# Designing a nanobody against a Bradyrhizobium DUF6894 protein

The target is a DUF6894 domain-containing protein from Bradyrhizobium.

Target sequence: MGRYFFDVIADGELTTDEEGMILPDMASVRREVSLSLADLARDTVRREGCPRLAISVRNEDGPICEAVFQWGLETKH

Starting nanobody, numbered sequentially along the chain: QVQLVESGGGLVQVGGSLRLSCVVSGSVSLILNMGWYRQAPGKRREMVADITQSGITNYAGSVKGRFTISRDNAKKTSYLQMNNVKPEDTGVYYCRLYGFSSYWGQGTQVTVSS

Folding the sequences together gives this model.
């Protein structure tokens, strides 16, 4: 059991998670961040260029992992 | 606009059961937790239960074993099943989303009568 914080980086803008959530192990952390990133990607409205979304996971001791979604749309002639 | 719509509140007798629902409508960027809080008259708002996107639950000690939280991610809905209710469960119950932003419902009154 530990408290983990899910900071969001979208188009270079950081939104810090000040509350965090209690998770039992790293398998749970990986599942939560993956599901959260998928939800965020589906709901984002930024589509120009090469949008990048990330969720950086940390605990009280510091960074643990980061999940990244990056997509692009290229118009062909 | 995000809206949280609570339903299922009302009058319930001691030892009875009640089920609260919270439906999220509108555009929501990120939901990490869905939860329920309550506030009794003259008291501070307290956490009752929450549930993560993968279904991991946490309960306040005062409701553990009596209340059950669940969620339906496809419907963006959380449920609070209140069993064996006690007079101390009386209060306004607030739905909460936590994620990119924090959202609160307007609350639904639960009154436990003898």

All structures and outcomes here come from computed predictions, not from measurements of binding.

## 1. What do alanine in place of Ser54 and leucine in place of Tyr98 do?

Together they are predicted to impair binding, so the starting nanobody remains the baseline. The swaps lie in its CDR2 and CDR3 loops, respectively. Neither design can be placed reliably on the target, so contacts cannot explain the loss.

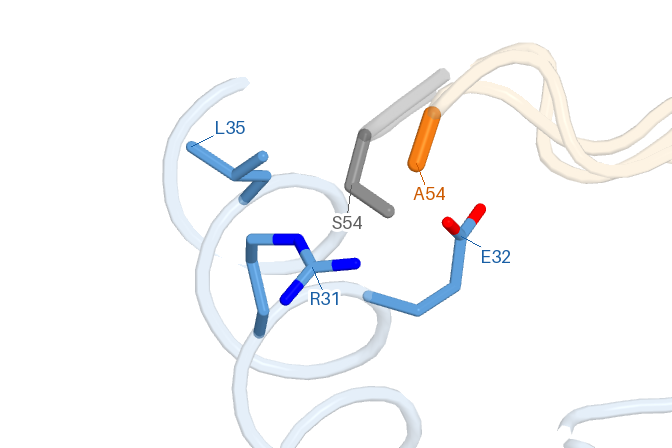
Alanine (orange) in place of Ser54 (gray), with target Arg31, Glu32 and Leu35 (blue). Dashes in these pictures mark polar contacts in a single prediction; the description keeps to bonds found in a majority of the models.

## 2. How does lysine in place of Tyr98 fare?

This swap brings a predicted gain and enters the baseline. The nanobody now has a well-defined pose, with Lys98 forming a salt bridge to target Asp17 and resting against target Met21. A positive charge probably suits this acidic loop better than a neutral ring.

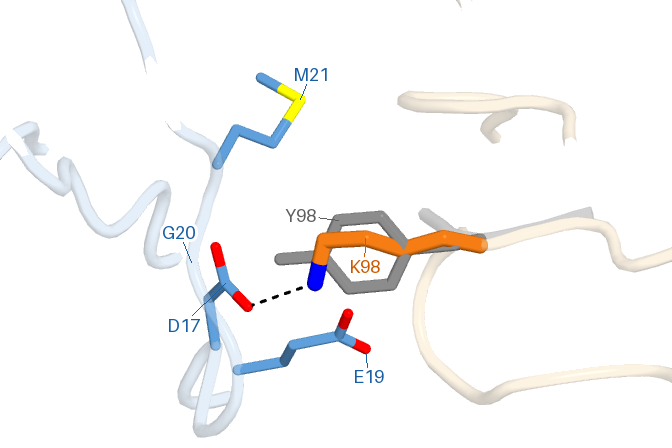
Lysine in place of Tyr98, with target Asp17, Glu19 and Met21.

## 3. What happens with valine in place of Ile56?

Predicted binding is about the same, and the baseline stays. In CDR2, Ile56 lies against target Pro24, while the smaller valine touches both Leu23 and Pro24. Either branched hydrophobic side chain seems adequate here.

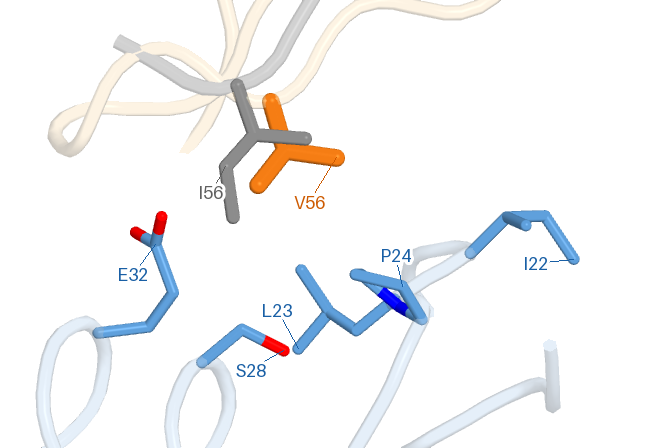
Valine in place of Ile56, with target Leu23 and Pro24.

## 4. What about histidine in place of Ser54?

A large predicted loss rules this candidate out. Ser54 touches target Arg31 and hydrogen-bonds to target Glu32 through backbone and side chain. With histidine, no reliable pose emerges. The ring may be too bulky to sit where the small hydroxyl meets the helix.

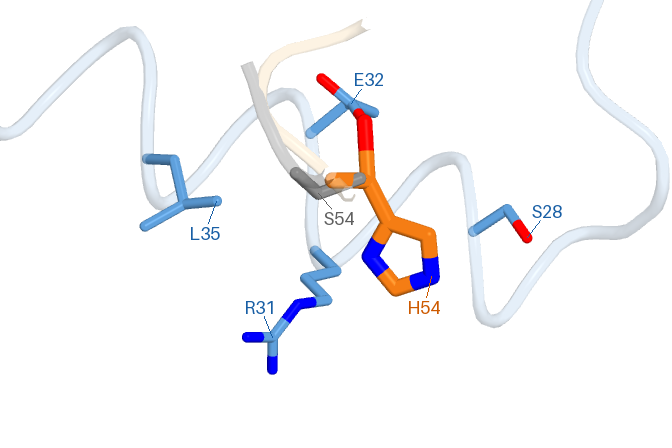
Histidine in place of Ser54, with target Arg31 and Glu32.

## 5. What comes of arginine in place of both Leu32 and Lys98?

The pair is predicted to improve binding, and both swaps are kept. In CDR1, Leu32 rests on target Phe6 and Met21. Arg32 retains the Met21 contact, hydrogen-bonds to the Phe6 backbone and forms a salt bridge with target Asp17.

Arg98 keeps lysine's bridge to Asp17 and trades the Met21 contact for a salt bridge to target Glu19 and a hydrogen bond to the target's Gly20 backbone. Arginine's broad, charged tip seems well matched to these carboxylates and carbonyls, though neither swap can be credited alone.

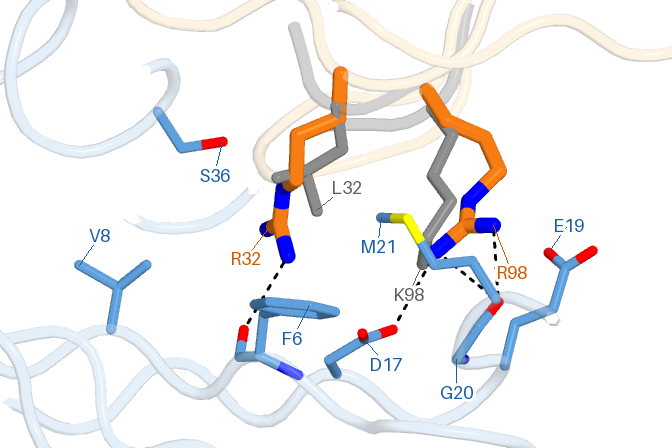
Arginine in place of Leu32 and Lys98, with target Phe6, Asp17, Glu19 and Gly20.

## 6. Does glutamate in place of Ile56 make a difference?

Hardly any is predicted, so isoleucine stays. In this baseline Ile56 only grazes the target. Glutamate lies against target Leu23, Pro24 and Ser28 and forms a salt bridge with Arg31. Hydrogen bonds lost at binder Ser29 and Gln53 may offset these additions.

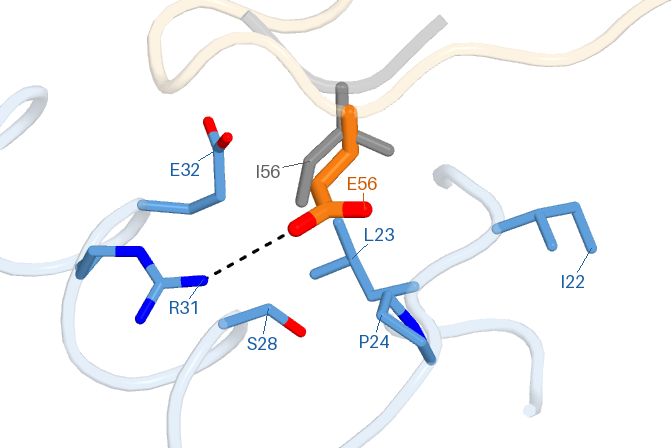
Glutamate in place of Ile56, with target Leu23, Pro24, Ser28 and Arg31.

## 7. What does phenylalanine in place of Gln53 do?

It yields a predicted gain, making this candidate the baseline. In CDR2, Gln53 touches target Leu35 and hydrogen-bonds to Ser36 and Asp39. Phenylalanine gives up those bonds, lies against Leu35 and Asp39, and keeps the backbone hydrogen bond to target Glu32. Covering this helix face with a ring appears to be worth more than glutamine's polar contacts.

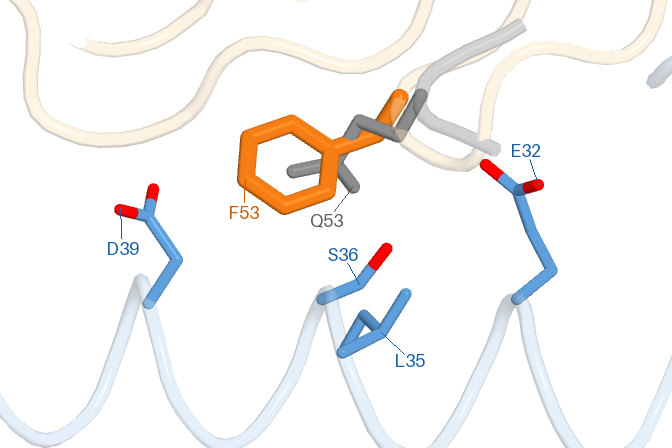
Phenylalanine in place of Gln53, with target Leu35, Ser36 and Asp39.

## 8. How does tryptophan in place of Phe53 compare?

It is predicted to impair binding, so phenylalanine stays. Both rings meet target Leu35 and Asp39, and the backbone bond to target Glu32 persists. The contacts do not explain the loss, although the larger ring may fit less comfortably.

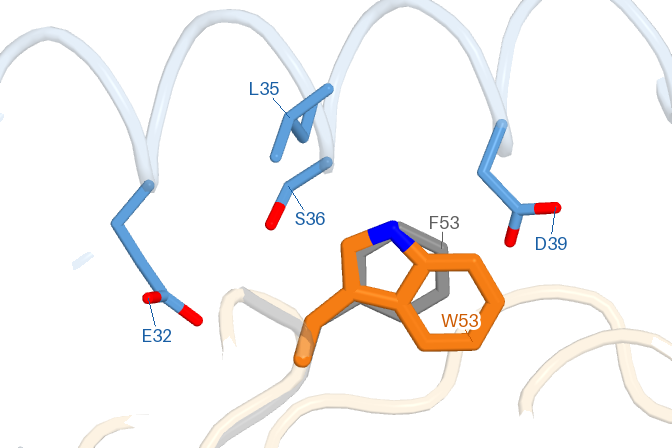
Tryptophan in place of Phe53, with target Glu32, Leu35 and Asp39.

## 9. What follows from serine in place of Asn33 and aspartate in place of Ser54?

The predicted loss is large, and neither swap is kept. In CDR1, Asn33 only brushes target Met21, and serine finds no lasting partner. The pose shifts, with Asp54 forming a salt bridge to target Arg31 and touching Leu35. Its backbone still bonds to target Glu32, but a negative charge now faces that glutamate where serine offered a hydrogen bond. Repulsion is a plausible cause, though the two swaps cannot be separated.

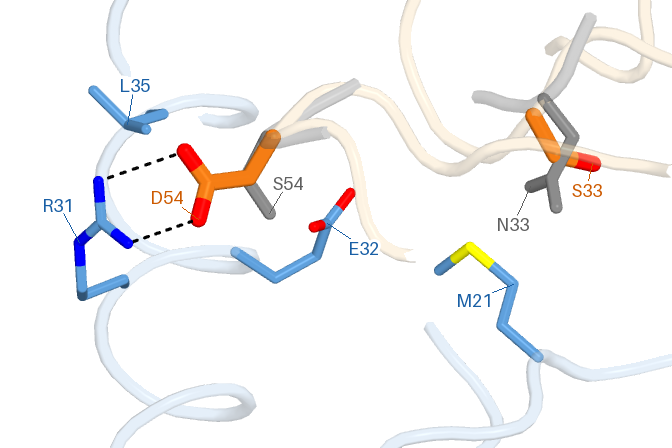
Serine in place of Asn33 and aspartate in place of Ser54, with target Met21, Arg31 and Glu32.

## 10. What happens with valine in place of Phe53?

This swap is predicted to impair binding severely and is dropped. Valine preserves the backbone bond to target Glu32 but loses the contacts with Leu35 and Asp39. Although hydrophobic, it is probably too short to cover that part of the helix.

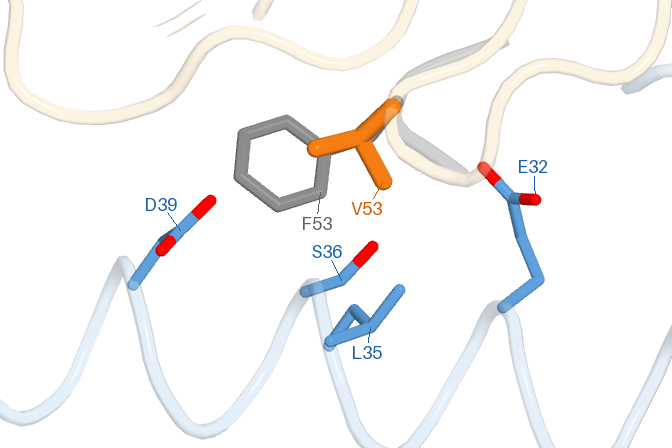
Valine in place of Phe53, with target Glu32, Leu35 and Asp39.

## 11. How does glycine in place of Arg96 fare?

The result is a large predicted loss, so arginine remains. In CDR3, Arg96 forms a salt bridge with target Glu19, whereas the glycine candidate has no dependable pose. Removing the charge pair is a likely cause, and glycine may also loosen the binder's loop.

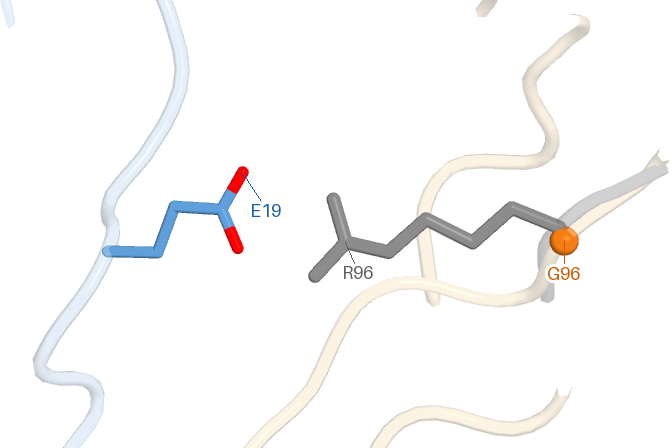
Glycine in place of Arg96, laid onto the baseline's pose, with target Glu19.

## 12. What about phenylalanine in place of Arg32?

A large loss is predicted, and the baseline stands. The ring still touches target Met21 but lacks arginine's hydrogen bond to the Phe6 backbone and its contact with Asp17. New contacts from binder Ile31 to target Ser36 and Leu40 apparently cannot compensate.

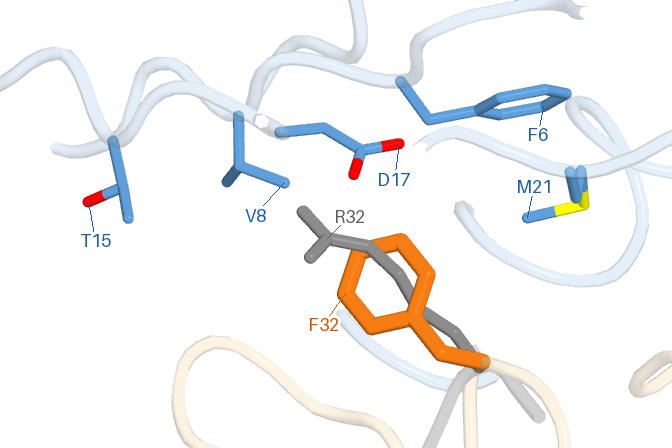
Phenylalanine in place of Arg32, with target Phe6, Asp17 and Met21.

## 13. What does tyrosine in place of Arg32 do?

It too is predicted to impair binding sharply and is set aside. Tyrosine rests on target Phe6 and Met21, much as the original leucine does, but its hydroxyl does not restore the bond to the Phe6 backbone. Binder Phe100 also loses touch with target Thr15. The site seems to favor a long, positive hydrogen-bond donor over packing alone.

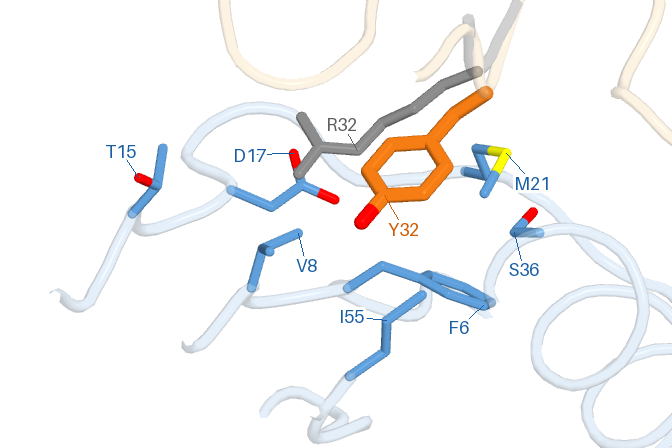
Tyrosine in place of Arg32, with target Phe6, Thr15, Asp17 and Met21.

## 14. How does serine in place of Thr52 compare?

The prediction is essentially level, and threonine stays in CDR2. Serine keeps the hydrogen bond to target Glu32 while losing the contact with target Met21. This suggests that threonine's hydroxyl matters more than its methyl group.

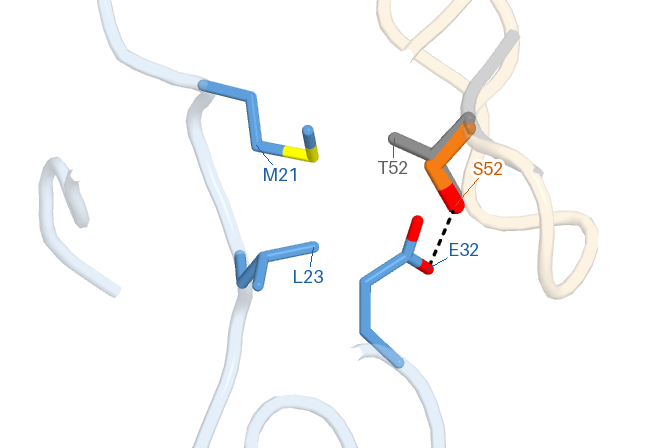
Serine in place of Thr52, with target Met21 and Glu32.

## 15. Does tyrosine in place of Val28 make a difference?

Yes, it brings a large predicted loss and is not kept. In CDR1, Val28 only skims target Asp43, yet with tyrosine the nanobody's placement becomes uncertain. So faint a contact does not explain the result. The ring might crowd the target or reshape the loop.

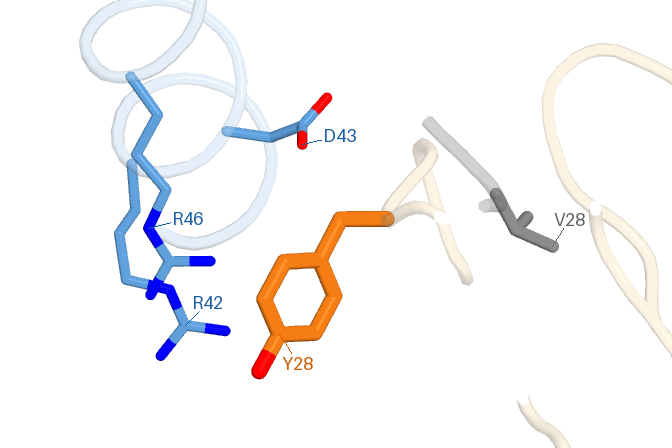
Tyrosine in place of Val28, with target Arg42, Asp43 and Arg46.

## 16. What comes of isoleucine in place of Ser54?

The swap is predicted to impair binding greatly, so serine remains. Its hydrogen bonds to target Glu32 disappear, and the nanobody adopts a different pose with Ile54 against target Val8 and Thr15. A branched side chain with no hydroxyl probably cannot support the original arrangement.

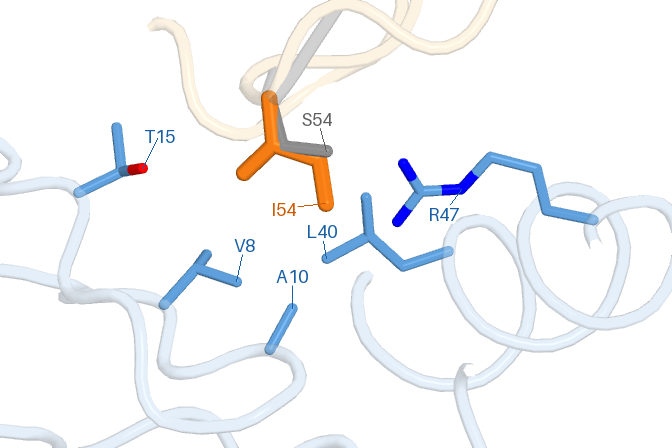
Isoleucine in place of Ser54, with the old binder laid onto the new pose near target Val8 and Thr15.

## 17. What happens with histidine in place of Ser29?

Predicted binding barely moves, and the baseline is retained. In CDR1, Ser29 hydrogen-bonds to target Arg47. Histidine keeps that bond, leans on the arginine and also bonds to target Asp43, but the extra contacts bring no evident benefit.

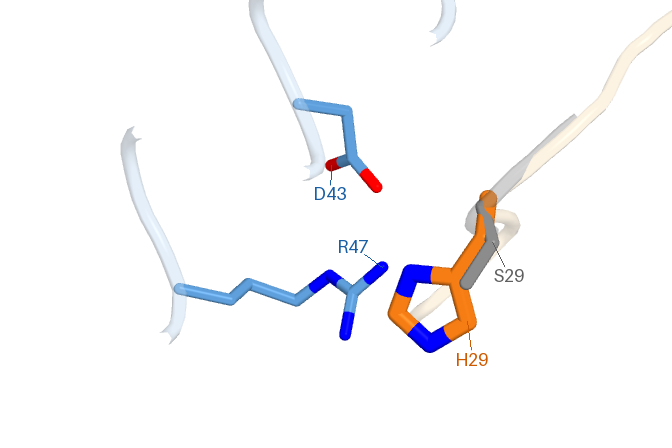
Histidine in place of Ser29, with target Asp43 and Arg47.

## 18. How does lysine in place of Ser27 fare?

It is predicted to be roughly neutral and is not carried forward. Ser27, in CDR1, hydrogen-bonds to target Arg47, whereas lysine makes no persistent contact. That bond therefore appears dispensable.

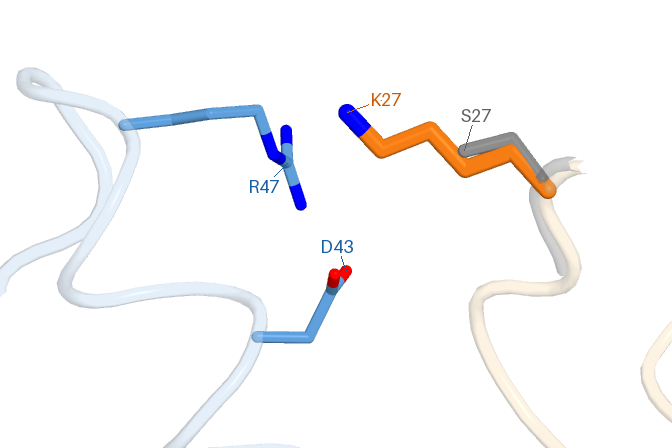
Lysine in place of Ser27, with target Asp43 and Arg47.

## Which design comes out best?

Candidate 7 does, with a large predicted gain over the start and a confidently modelled interface. It carries arginine in place of Leu32, phenylalanine in place of Gln53 and arginine in place of Tyr98.

Its sequence: QVQLVESGGGLVQVGGSLRLSCVVSGSVSLIRNMGWYRQAPGKRREMVADITFSGITNYAGSVKGRFTISRDNAKKTSYLQMNNVKPEDTGVYYCRLRGFSSYWGQGTQVTVSS

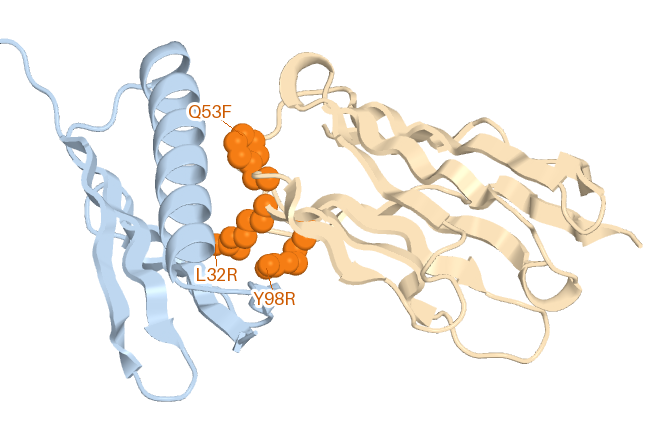
The final complex, with the target pale blue, the binder pale orange and the changed side chains as orange spheres.

## What does this target want from a binder?

The predictions favor positive charge facing the target's Asp17 and Glu19 loop. Binder Arg96 and Arg98 supply salt bridges there, while Arg32 touches Asp17 and bonds to the target's Phe6 backbone. Along the target helix, they favor phenylalanine at binder position 53, against Leu35 and Asp39, flanked by small hydroxyl residues that bond to Glu32: threonine or serine at 52 and serine at 54.

Binder positions 27, 29 and 56 tolerate the swaps tried, without benefit. The predictions argue against phenylalanine or tyrosine at 32, valine or tryptophan at 53, glycine at 96, tyrosine at 28, and bulk or, less certainly, negative charge at 54.